# Editing an antibody against a helix and loop of a Labrenzia monooxygenase

A helix that mixes charged and greasy side chains, then runs into a loop, poses an awkward chemical problem: a binder must cover the nonpolar patches while giving partners to the polar groups it buries. The target here is an antibiotic biosynthesis monooxygenase from Labrenzia sp. VG12, and the binder is an antibody Fv. All structures and binding changes below are computed, not measured.

Target sequence: MFAVTVLFQIKEGQMDAFMPLMIDNAQASMRLEPGCRQFDVCCDAARPHDVFLYEIYDDEAAFKAHLQTAHFLSFDAAVADMIREKTVRTYLQVAQ

Starting design: VH: EVQLVESGGGLIQPGGSLRLSCVVSGFAIRLFEMSWIRQAPGKGLEWVSVIYVSGSTYYADSVKGRFTISRDSSQNTLYLQMNSLRAEDTAVYYCARLGRFDSAWGQGTLVTVSS VL: DIQMTQSPSPLSASVGDRVTITCQASQDIYNLLNWYQQKPGKAPKLLIHDASTLQAGVPSRFSGSGSGTDFTFTISSLQPEDIATYYCQQPGENSWTFGGGTKVEIK

Here is the predicted structure of the unmutated complex.
């Protein structure tokens, strides 16, 4: 198993446009990628500009394949100007 | 509990229009892909349309240009506008949330297109 | 669009028989295939996802196998309550498709 976490900090006024696109990408990843096991989109009213992703893949190769999908590439292009900061971390060890 | 309740079916002449509604409780439709599926009497299931969370829509070739899927997230209601109806559109129409690991379906509403 | 070809249709068998239904996709769908059961007058019910993973509460006599383009659904010992039509289904990006269905009847 291979885990990926993403913290997005979204520009002011952009959250309403960002979230539907983010959820579409999450749901498309689950629907279309056999190697995507889990894709959670997390937010909290106390941090109204933060969006946290928790993603589980079969392995690192499955995550690399995700980055080449049409739905990811479309999402990434569509939201590029909405993001103030993006932090990505990967984990080779996952206990469940 | 999750419930999907379709309404708006009935008898209509060819060339007519109907609007189907699906009132949803137990989850917020703005957060999920939502679909219409139909089943002609004695026949198999046919996917008709989907609306994604972003608002993007897709249709089966048999209904493109005639049917429009839409939603009202504040009323938690999915719609199917059916125009230029044909006899082959006669079916039970289901509202559904189709997922990789689960699904939720309504009971369906009958549309009959007949002279 | 992905075409789903399902066979046989219809199928007659005796109680206790092993029932096998096949589904063929027009292109590689990996293991991203679902099996649905529909009883007369009811909405379809999801039995199996990811080709072989049973939904909670589904009896162990139901099973699924396959990947790529060829998939099999099996009832190891047919029961009277298993009289239904069975559909394979794939979740696509722009079009979602069901197989033509297999109506299972008792001889």
């Amino acid at each position: 198993m291979f885990a990926v976490t993403v913290l997005f900090q979204i520009k002011e006024g952009q959250m309403d446009a960002f979230m539907p696109l983010m959820i579409d990408n999450a749901q498309a990843s689950m629907r279309l990628e056999p190697g995507c096991r889990q894709f959670d989109v997390c937010c909290d009213a106390a941090r109204p500009h933060d969006v946290f992703l928790y993603e589980i893949y079969d392995d690192e190769a499955a995550f690399k394949a995700h980055l080449q999908t049409a739905h990811f590439l479309s999402f990434d292009a569509a939201v590029a100007d909405m993001i103030r900061e993006k932090t990505v971390r990967t984990y080779l060890q996952v206990a469940q | 509990e999750v419930q999907l309740v379709e309404s708006g079916g009935g008898l209509i002449q060819p060339g007519g229009s109907l609007r189907l509604s699906c009132v949803v409780s137990g989850f917020a439709i703005r957060l999920f892909e939502m679909s219409w599926i139909r089943q002609a009497p004695g026949k198999g299931l046919e996917w008709v349309s989907v609306i994604y969370v972003s608002g993007s829509t897709y249709y089966a070739d048999s209904v493109k240009g005639r049917f429009t899927i839409s939603r009202d997230s504040s009323q938690n209601t999915l719609y199917l506008q059916m125009n230029s109806l044909r006899a082959e559109d006669t079916a039970v129409y289901y509202c559904a949330r189709l997922g990789r690991f689960d699904s939720a379906w309504g009971q369906g509403t009958l549309v009959t297109v007949s002279s | 669009d992905i075409q789903m070809t399902q066979s046989p249709s219809p199928l007659s068998a005796s109680v206790g028989d092993r029932v096998t239904i096949t589904c063929q996709a027009s292109q590689d769908i990996y293991n991203l295939l679902n099996w649905y059961q529909q009883k007369p007058g009811k909405a379809p019910k999801l039995l199996i996802h990811d080709a072989s993973t049973l939904q909670a509460g589904v009896p162990s006599r139901f099973s699924g196998s396959g990947s790529g383009t060829d998939f099999t659904f099996t009832i190891s010992s047919l029961q009277p309550e298993d009289i239904a039509t069975y559909y394979c289904q794939q979740p696509g990006e722009n079009s979602w498709t069901f197989g033509g269905g297999t109506k299972v009847e008792i001889k």

Numbering runs sequentially along each chain, without an antibody numbering scheme. Binder residues are marked heavy-chain or light-chain, and the parent is the best design so far.

## Heavy-chain Phe32 to Leu and Ser54 to His; light-chain Leu32 to Tyr and Glu93 to Tyr

These edits likely make the binder far looser than the parent. In the parent, heavy-chain Ser54 hydrogen-bonds to target Asp24, while Phe32 only grazes target Gln27. Light-chain Leu32 and Glu93 rest against target Leu32, the former also covering Pro34. The variant has no reliable pose, so crowding by the new rings is only a guess.

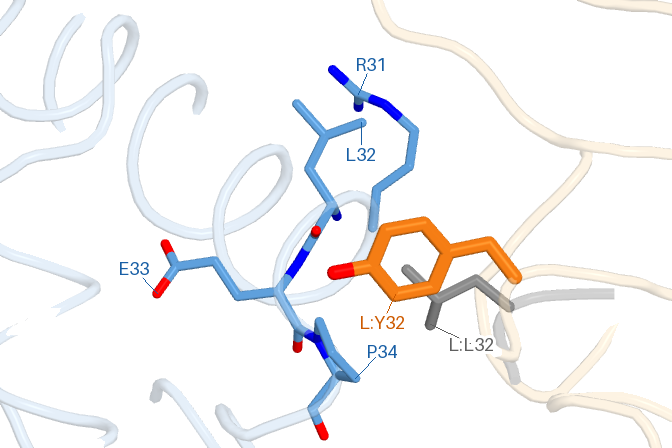
Light-chain Leu32 to Tyr, overlaid on the parent's pose near target Leu32 and Pro34, with the old side chain gray, the new orange and target residues blue. In every panel, a dashed line is a polar contact in that particular model; the text follows the consensus of the predictions, so the two can differ.

## Heavy-chain Arg100 to Leu and Phe101 to Tyr; light-chain Leu32 to Tyr and Gly92 to Tyr

Of parent and variant, the better predicted binder is the parent, by far. Heavy-chain Arg100, in CDR-H3, hydrogen-bonds to the backbone of target Met30, Glu33, Pro34 and Cys36, which a leucine side chain cannot do. Also replaced are heavy-chain Phe101, against target Met30, and light-chain Gly92, whose backbone bonds to target Arg31. No dependable pose emerges to apportion blame.

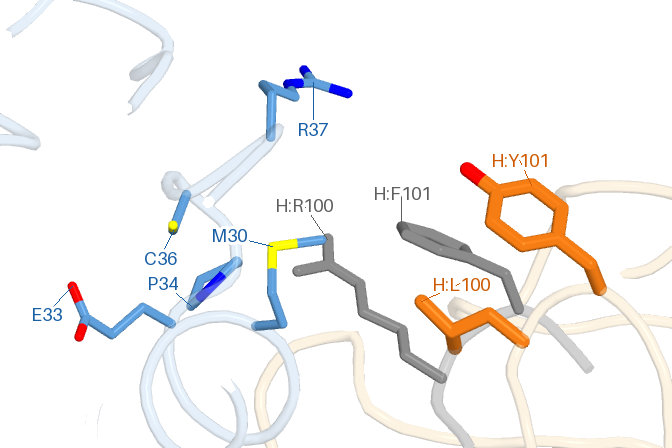
Heavy-chain Arg100 to Leu and Phe101 to Tyr, overlaid on the parent's pose near target Met30, Cys36 and Arg37.

## Heavy-chain Arg100 to Met; light-chain Tyr30 to Val

With this pair engineered in, the target is expected to find the binder a much looser partner. Light-chain Tyr30 lies against target Pro34 in the parent, and the variant cannot be placed with confidence. Methionine approaches arginine's length but lacks its hydrogen-bond donors, plausibly leaving the target's loop backbone unpartnered.

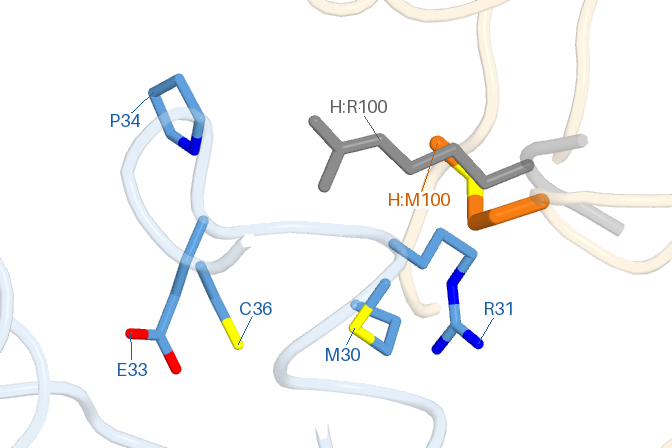
Heavy-chain Arg100 to Met, with target Met30, Glu33, Pro34 and Cys36.

## Heavy-chain Tyr52 to Leu and Phe101 to Arg

Assessed together, these edits give a binder predicted to perform like the parent, which stays. Heavy-chain position 52, in CDR-H2, loses its packing against target Arg31 and just brushes Asp24. Heavy-chain Arg101 trades target Met30 for Arg37, lying along it and bonding to its backbone, while Arg100 picks up the Met30 contact. Gain and loss may cancel.

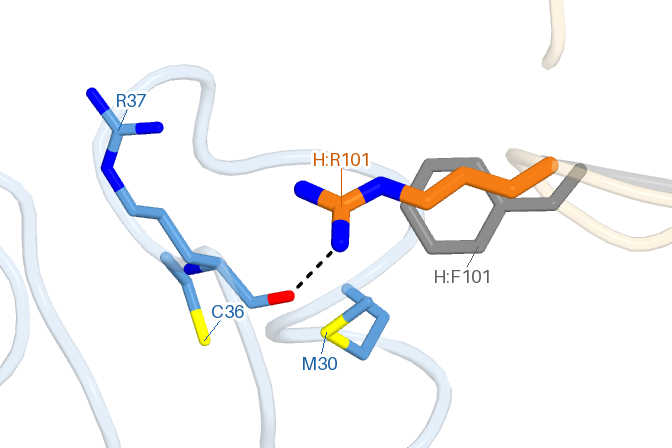
Heavy-chain Phe101 to Arg, with target Met30, Cys36 and Arg37.

## Heavy-chain Tyr52 to Leu; light-chain Asn31 to Ala

Predicted affinity worsens with this pair. Heavy-chain Leu52 settles against target Asp24 instead of Arg31, and light-chain Ala31 loses a marginal contact with target Pro34. A flat ring probably suits arginine better than leucine does, and here no edit at heavy-chain position 101 offers compensation.

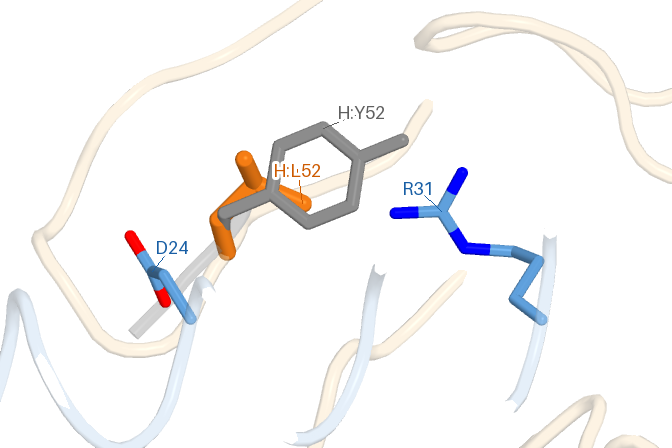
Heavy-chain Tyr52 to Leu, with target Asp24 and Arg31.

## Heavy-chain Ser54 to Glu; light-chain Pro91 to Glu

These edits leave a much weaker predicted binder, with no trustworthy pose. Heavy-chain Ser54's hydroxyl gives way to a carboxylate that could repel target Asp24. Light-chain Pro91, in CDR-L3, sits against target Arg31; glutamate's opposite charge might seem suitable there, but it also removes proline's restraint on the loop.

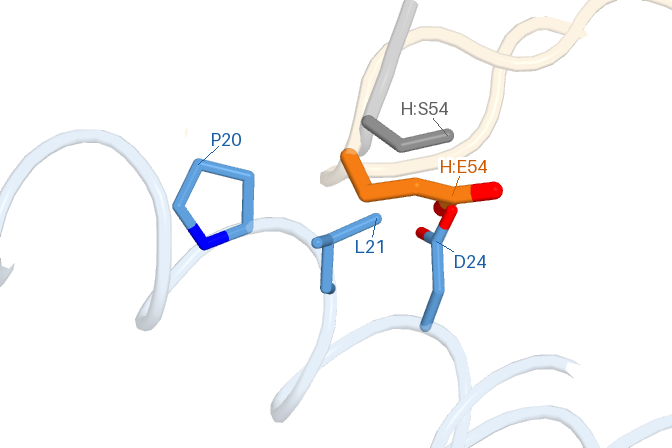
Heavy-chain Ser54 to Glu, overlaid on the parent's pose near target Pro20, Leu21 and Asp24.

## Heavy-chain Phe101 to Asn; light-chain Leu32 to Asn

The two asparagines likely make the binder far looser than the parent, and its placement is uncertain. Short polar amides replace the hydrophobic cover over target Met30, Leu32 and Pro34. Since heavy-chain position 101 has already accepted arginine, the light-chain edit is a reasonable suspect, though it is not isolated.

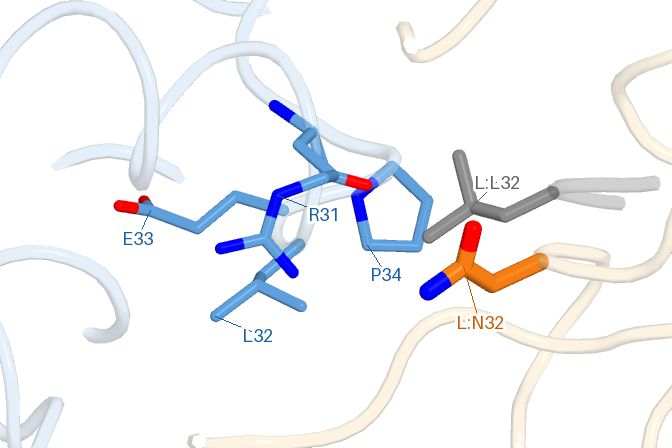
Light-chain Leu32 to Asn, with target Leu32 and Pro34.

## Heavy-chain Ser54 to Ala; light-chain Pro91 to Ala

Between the parent and this variant, the model strongly favors the parent and finds no firm pose for the variant. Alanine adds neither charge nor bulk, so repulsion and crowding cannot explain every loss at these positions. Heavy-chain Ser54's hydroxyl, light-chain Pro91's ring, or both probably contribute directly.

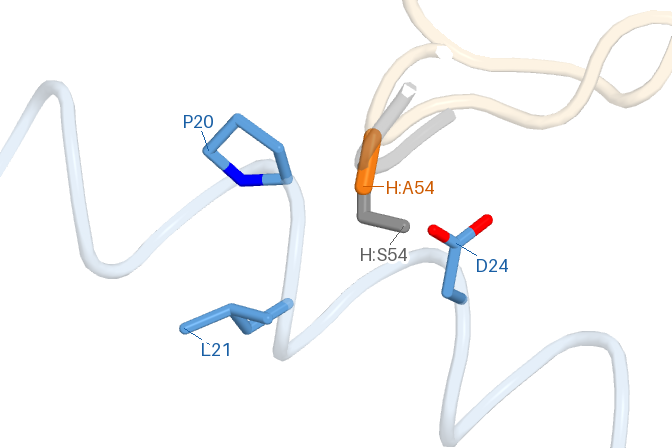
Heavy-chain Ser54 to Ala, with target Pro20, Leu21 and Asp24.

## Heavy-chain Tyr52 to Met; light-chain Tyr30 to Trp

Given these edits, the target should find the binder a looser partner, according to the model. Light-chain Trp30 keeps the contact with target Pro34, but heavy-chain Met52 only skims target Asp24 and Arg31. As with leucine, losing the ring against Arg31 is the likelier cost.

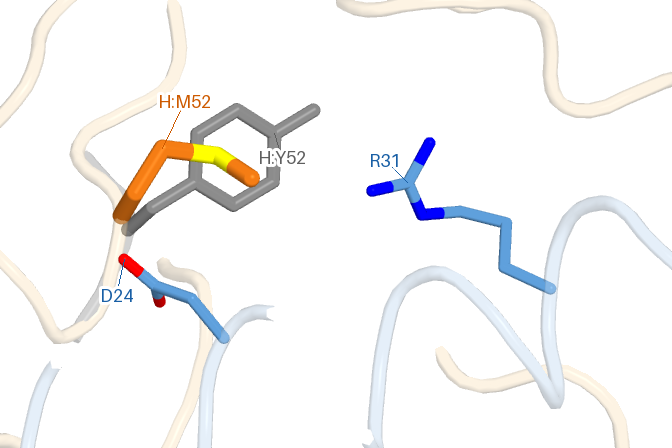
Heavy-chain Tyr52 to Met, with target Asp24 and Arg31.

## Heavy-chain Glu33 to Met and Phe101 to Lys; light-chain Asn31 to Gly and Leu32 to Ile

Assessed as a set, this design is predicted to outperform the parent, and it takes over that role. Heavy-chain Met33 gives up glutamate's salt bridge to target Arg31 and makes a backbone hydrogen bond with Gln27. Heavy-chain Lys101 keeps the packing against target Met30 and reaches the backbone of Arg37, as a long chain with a donor tip can.

Light-chain Ile32 holds target Pro34, but both it and Glu93 lose target Leu32, and light-chain Gly31 makes no lasting contact. Heavy-chain Tyr52 shifts against target Asp24 and now hydrogen-bonds to Arg31. No single edit earns the credit, but the salt bridge appears dispensable in this combination.

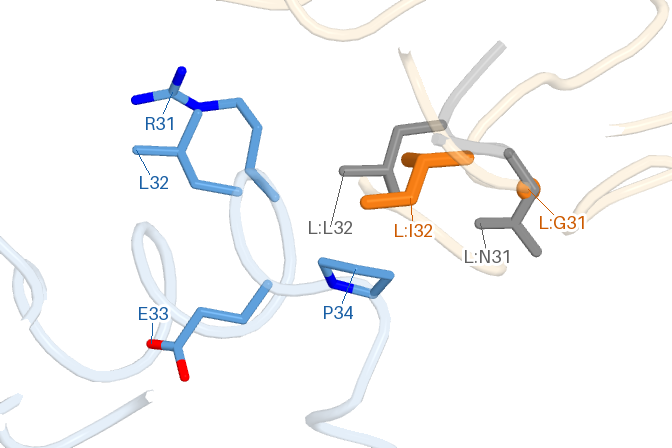
Light-chain Leu32 to Ile and Asn31 to Gly, with target Leu32 and Pro34.

## Heavy-chain Ser103 to Thr; light-chain Tyr30 to Val

Predicted affinity improves, and both edits are carried forward. Heavy-chain position 103 has no persistent target contact either way. Light-chain Val30 still meets target Pro34, and neighboring Ile32 extends to target Leu32 and Glu33, although light-chain Glu93 loses a backbone bond to Arg31. The smaller valine may let CDR-L1 sit closer. Its presence here also points toward heavy-chain Arg100 to Met as the cause of the earlier loss.

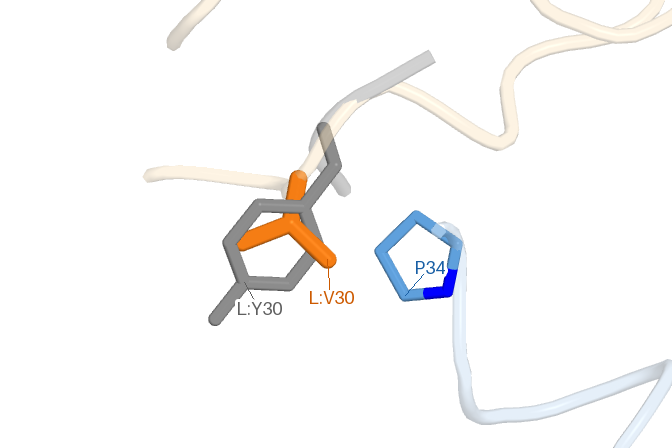
Light-chain Tyr30 to Val, with target Pro34.

## Heavy-chain Phe32 to Tyr and Arg100 to Lys; light-chain Ile32 to Trp and Asn94 to Ser

These edits leave a far weaker binder in the model. Heavy-chain Lys100 bonds to the backbone of target Met30 but loses Glu33, Pro34 and Cys36. Charge alone seems insufficient: arginine's broad guanidinium can bridge carbonyls that a single amine cannot. Light-chain Trp32 retains only target Pro34, which may add to the loss. Heavy-chain Tyr32 remains peripheral, and light-chain Ser94 drops a faint contact with target Arg31.

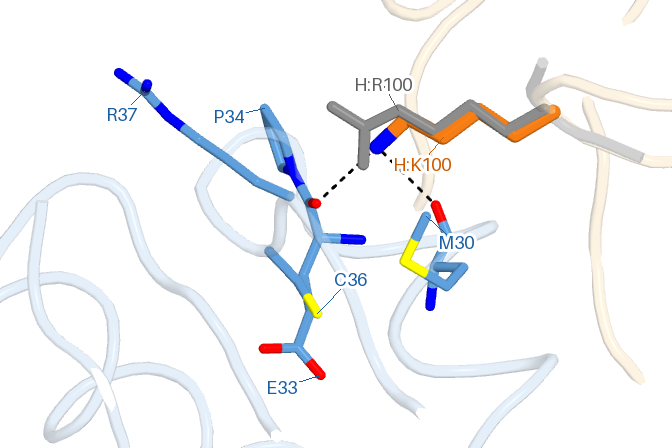
Heavy-chain Arg100 to Lys, with target Met30, Glu33, Pro34 and Cys36.

## Heavy-chain Val53 to Lys and Arg100 to Val

This pair likely makes the binder much looser than the parent, with no credible pose. Heavy-chain Val53 nestles against target Pro20, Ile23 and Asp24. Lysine brings a charge to that largely nonpolar patch, while valine at heavy-chain position 100 has no donor for the target's loop. Either could account for the result.

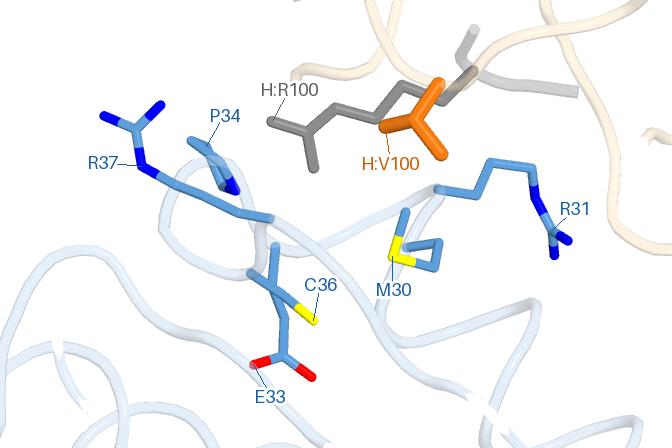
Heavy-chain Arg100 to Val, with target Met30, Glu33, Pro34 and Cys36.

## Heavy-chain Val53 to His; light-chain Ile32 to Trp, Gly92 to Trp and Asn94 to Trp

Of the two designs, the parent is the better predicted binder by a wide margin. Every edit adds bulk, including at light-chain Gly92, whose backbone meets target Arg31. Crowding is plausible, but the variant's pose is too uncertain to show it.

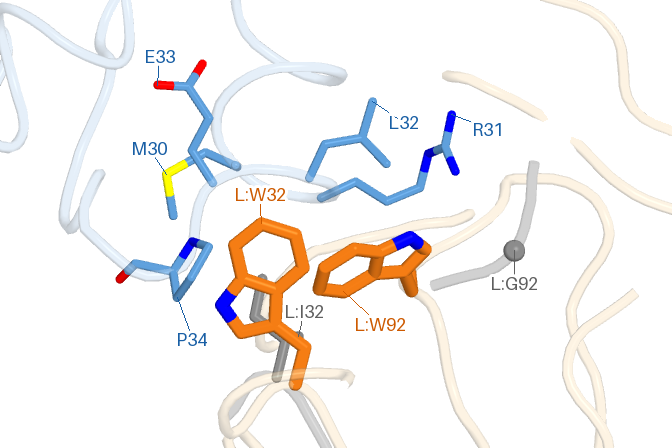
Light-chain Ile32 to Trp and Gly92 to Trp, overlaid on the parent's pose near target Arg31, Leu32 and Pro34.

## Heavy-chain Gly99 to Gln; light-chain Trp96 to Tyr

With these edits built in, the target is predicted to find the binder a tighter partner, and both are kept. Light-chain Tyr96 lies against target Arg31 as tryptophan did, and light-chain Glu93 regains its backbone bond to that arginine. The smaller ring may ease the fit. Heavy-chain Gln99, like glycine before it, makes no stable target contact, so contacts cannot explain any contribution it makes.

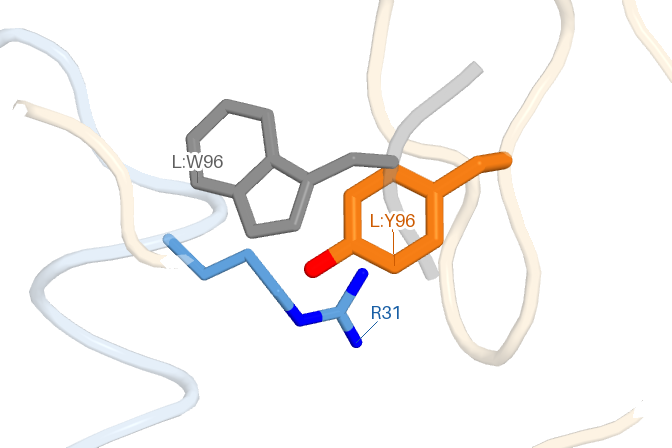
Light-chain Trp96 to Tyr, with target Arg31.

## What the target wants from a binder

The last design is the best overall, with a confidently modelled interface and predicted binding far better than the start. It carries heavy-chain Met33, Gln99, Lys101 and Thr103, and light-chain Val30, Gly31, Ile32 and Tyr96.

Final design: VH: EVQLVESGGGLIQPGGSLRLSCVVSGFAIRLFMMSWIRQAPGKGLEWVSVIYVSGSTYYADSVKGRFTISRDSSQNTLYLQMNSLRAEDTAVYYCARLQRKDTAWGQGTLVTVSS VL: DIQMTQSPSPLSASVGDRVTITCQASQDIVGILNWYQQKPGKAPKLLIHDASTLQAGVPSRFSGSGSGTDFTFTISSLQPEDIATYYCQQPGENSYTFGGGTKVEIK

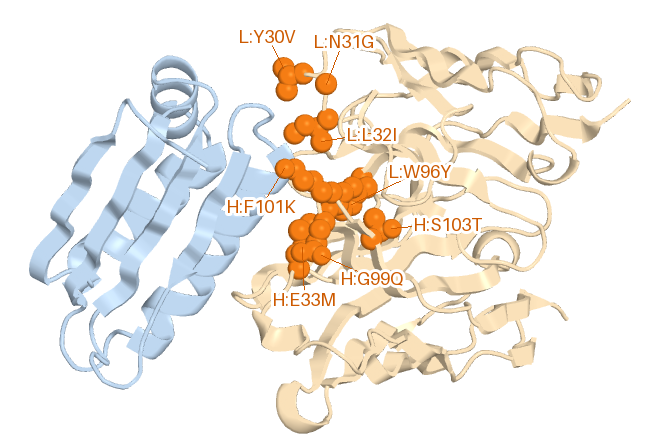
The final complex, with the target pale blue, the binder pale orange and side chains that differ from the start as orange spheres.

The predictions favor arginine at heavy-chain position 100, bonding to the target backbone from Met30 to Cys36; every design replacing it fares far worse. Along the target helix, they favor compact, nonpolar heavy-chain Val53 against Pro20 and Ile23, and the small hydroxyl of Ser54 at Asp24.

Target Arg31 appears best served by neutral packing and hydrogen bonds, from heavy-chain Met33 and Tyr52, light-chain Pro91 and Tyr96, and the backbone of light-chain Gly92 and Glu93. Target Leu32 and Pro34 suit modest branched hydrophobes at light-chain positions 30 and 32. Heavy-chain position 101 tolerates a long basic residue, though Lys101 is not among the final contacts.

The predictions discourage large aromatics at light-chain positions 32 and 92, a polar amide at light-chain position 32, and nonaromatic replacements for heavy-chain Tyr52. Because edits always come in combination, each preference remains an inference.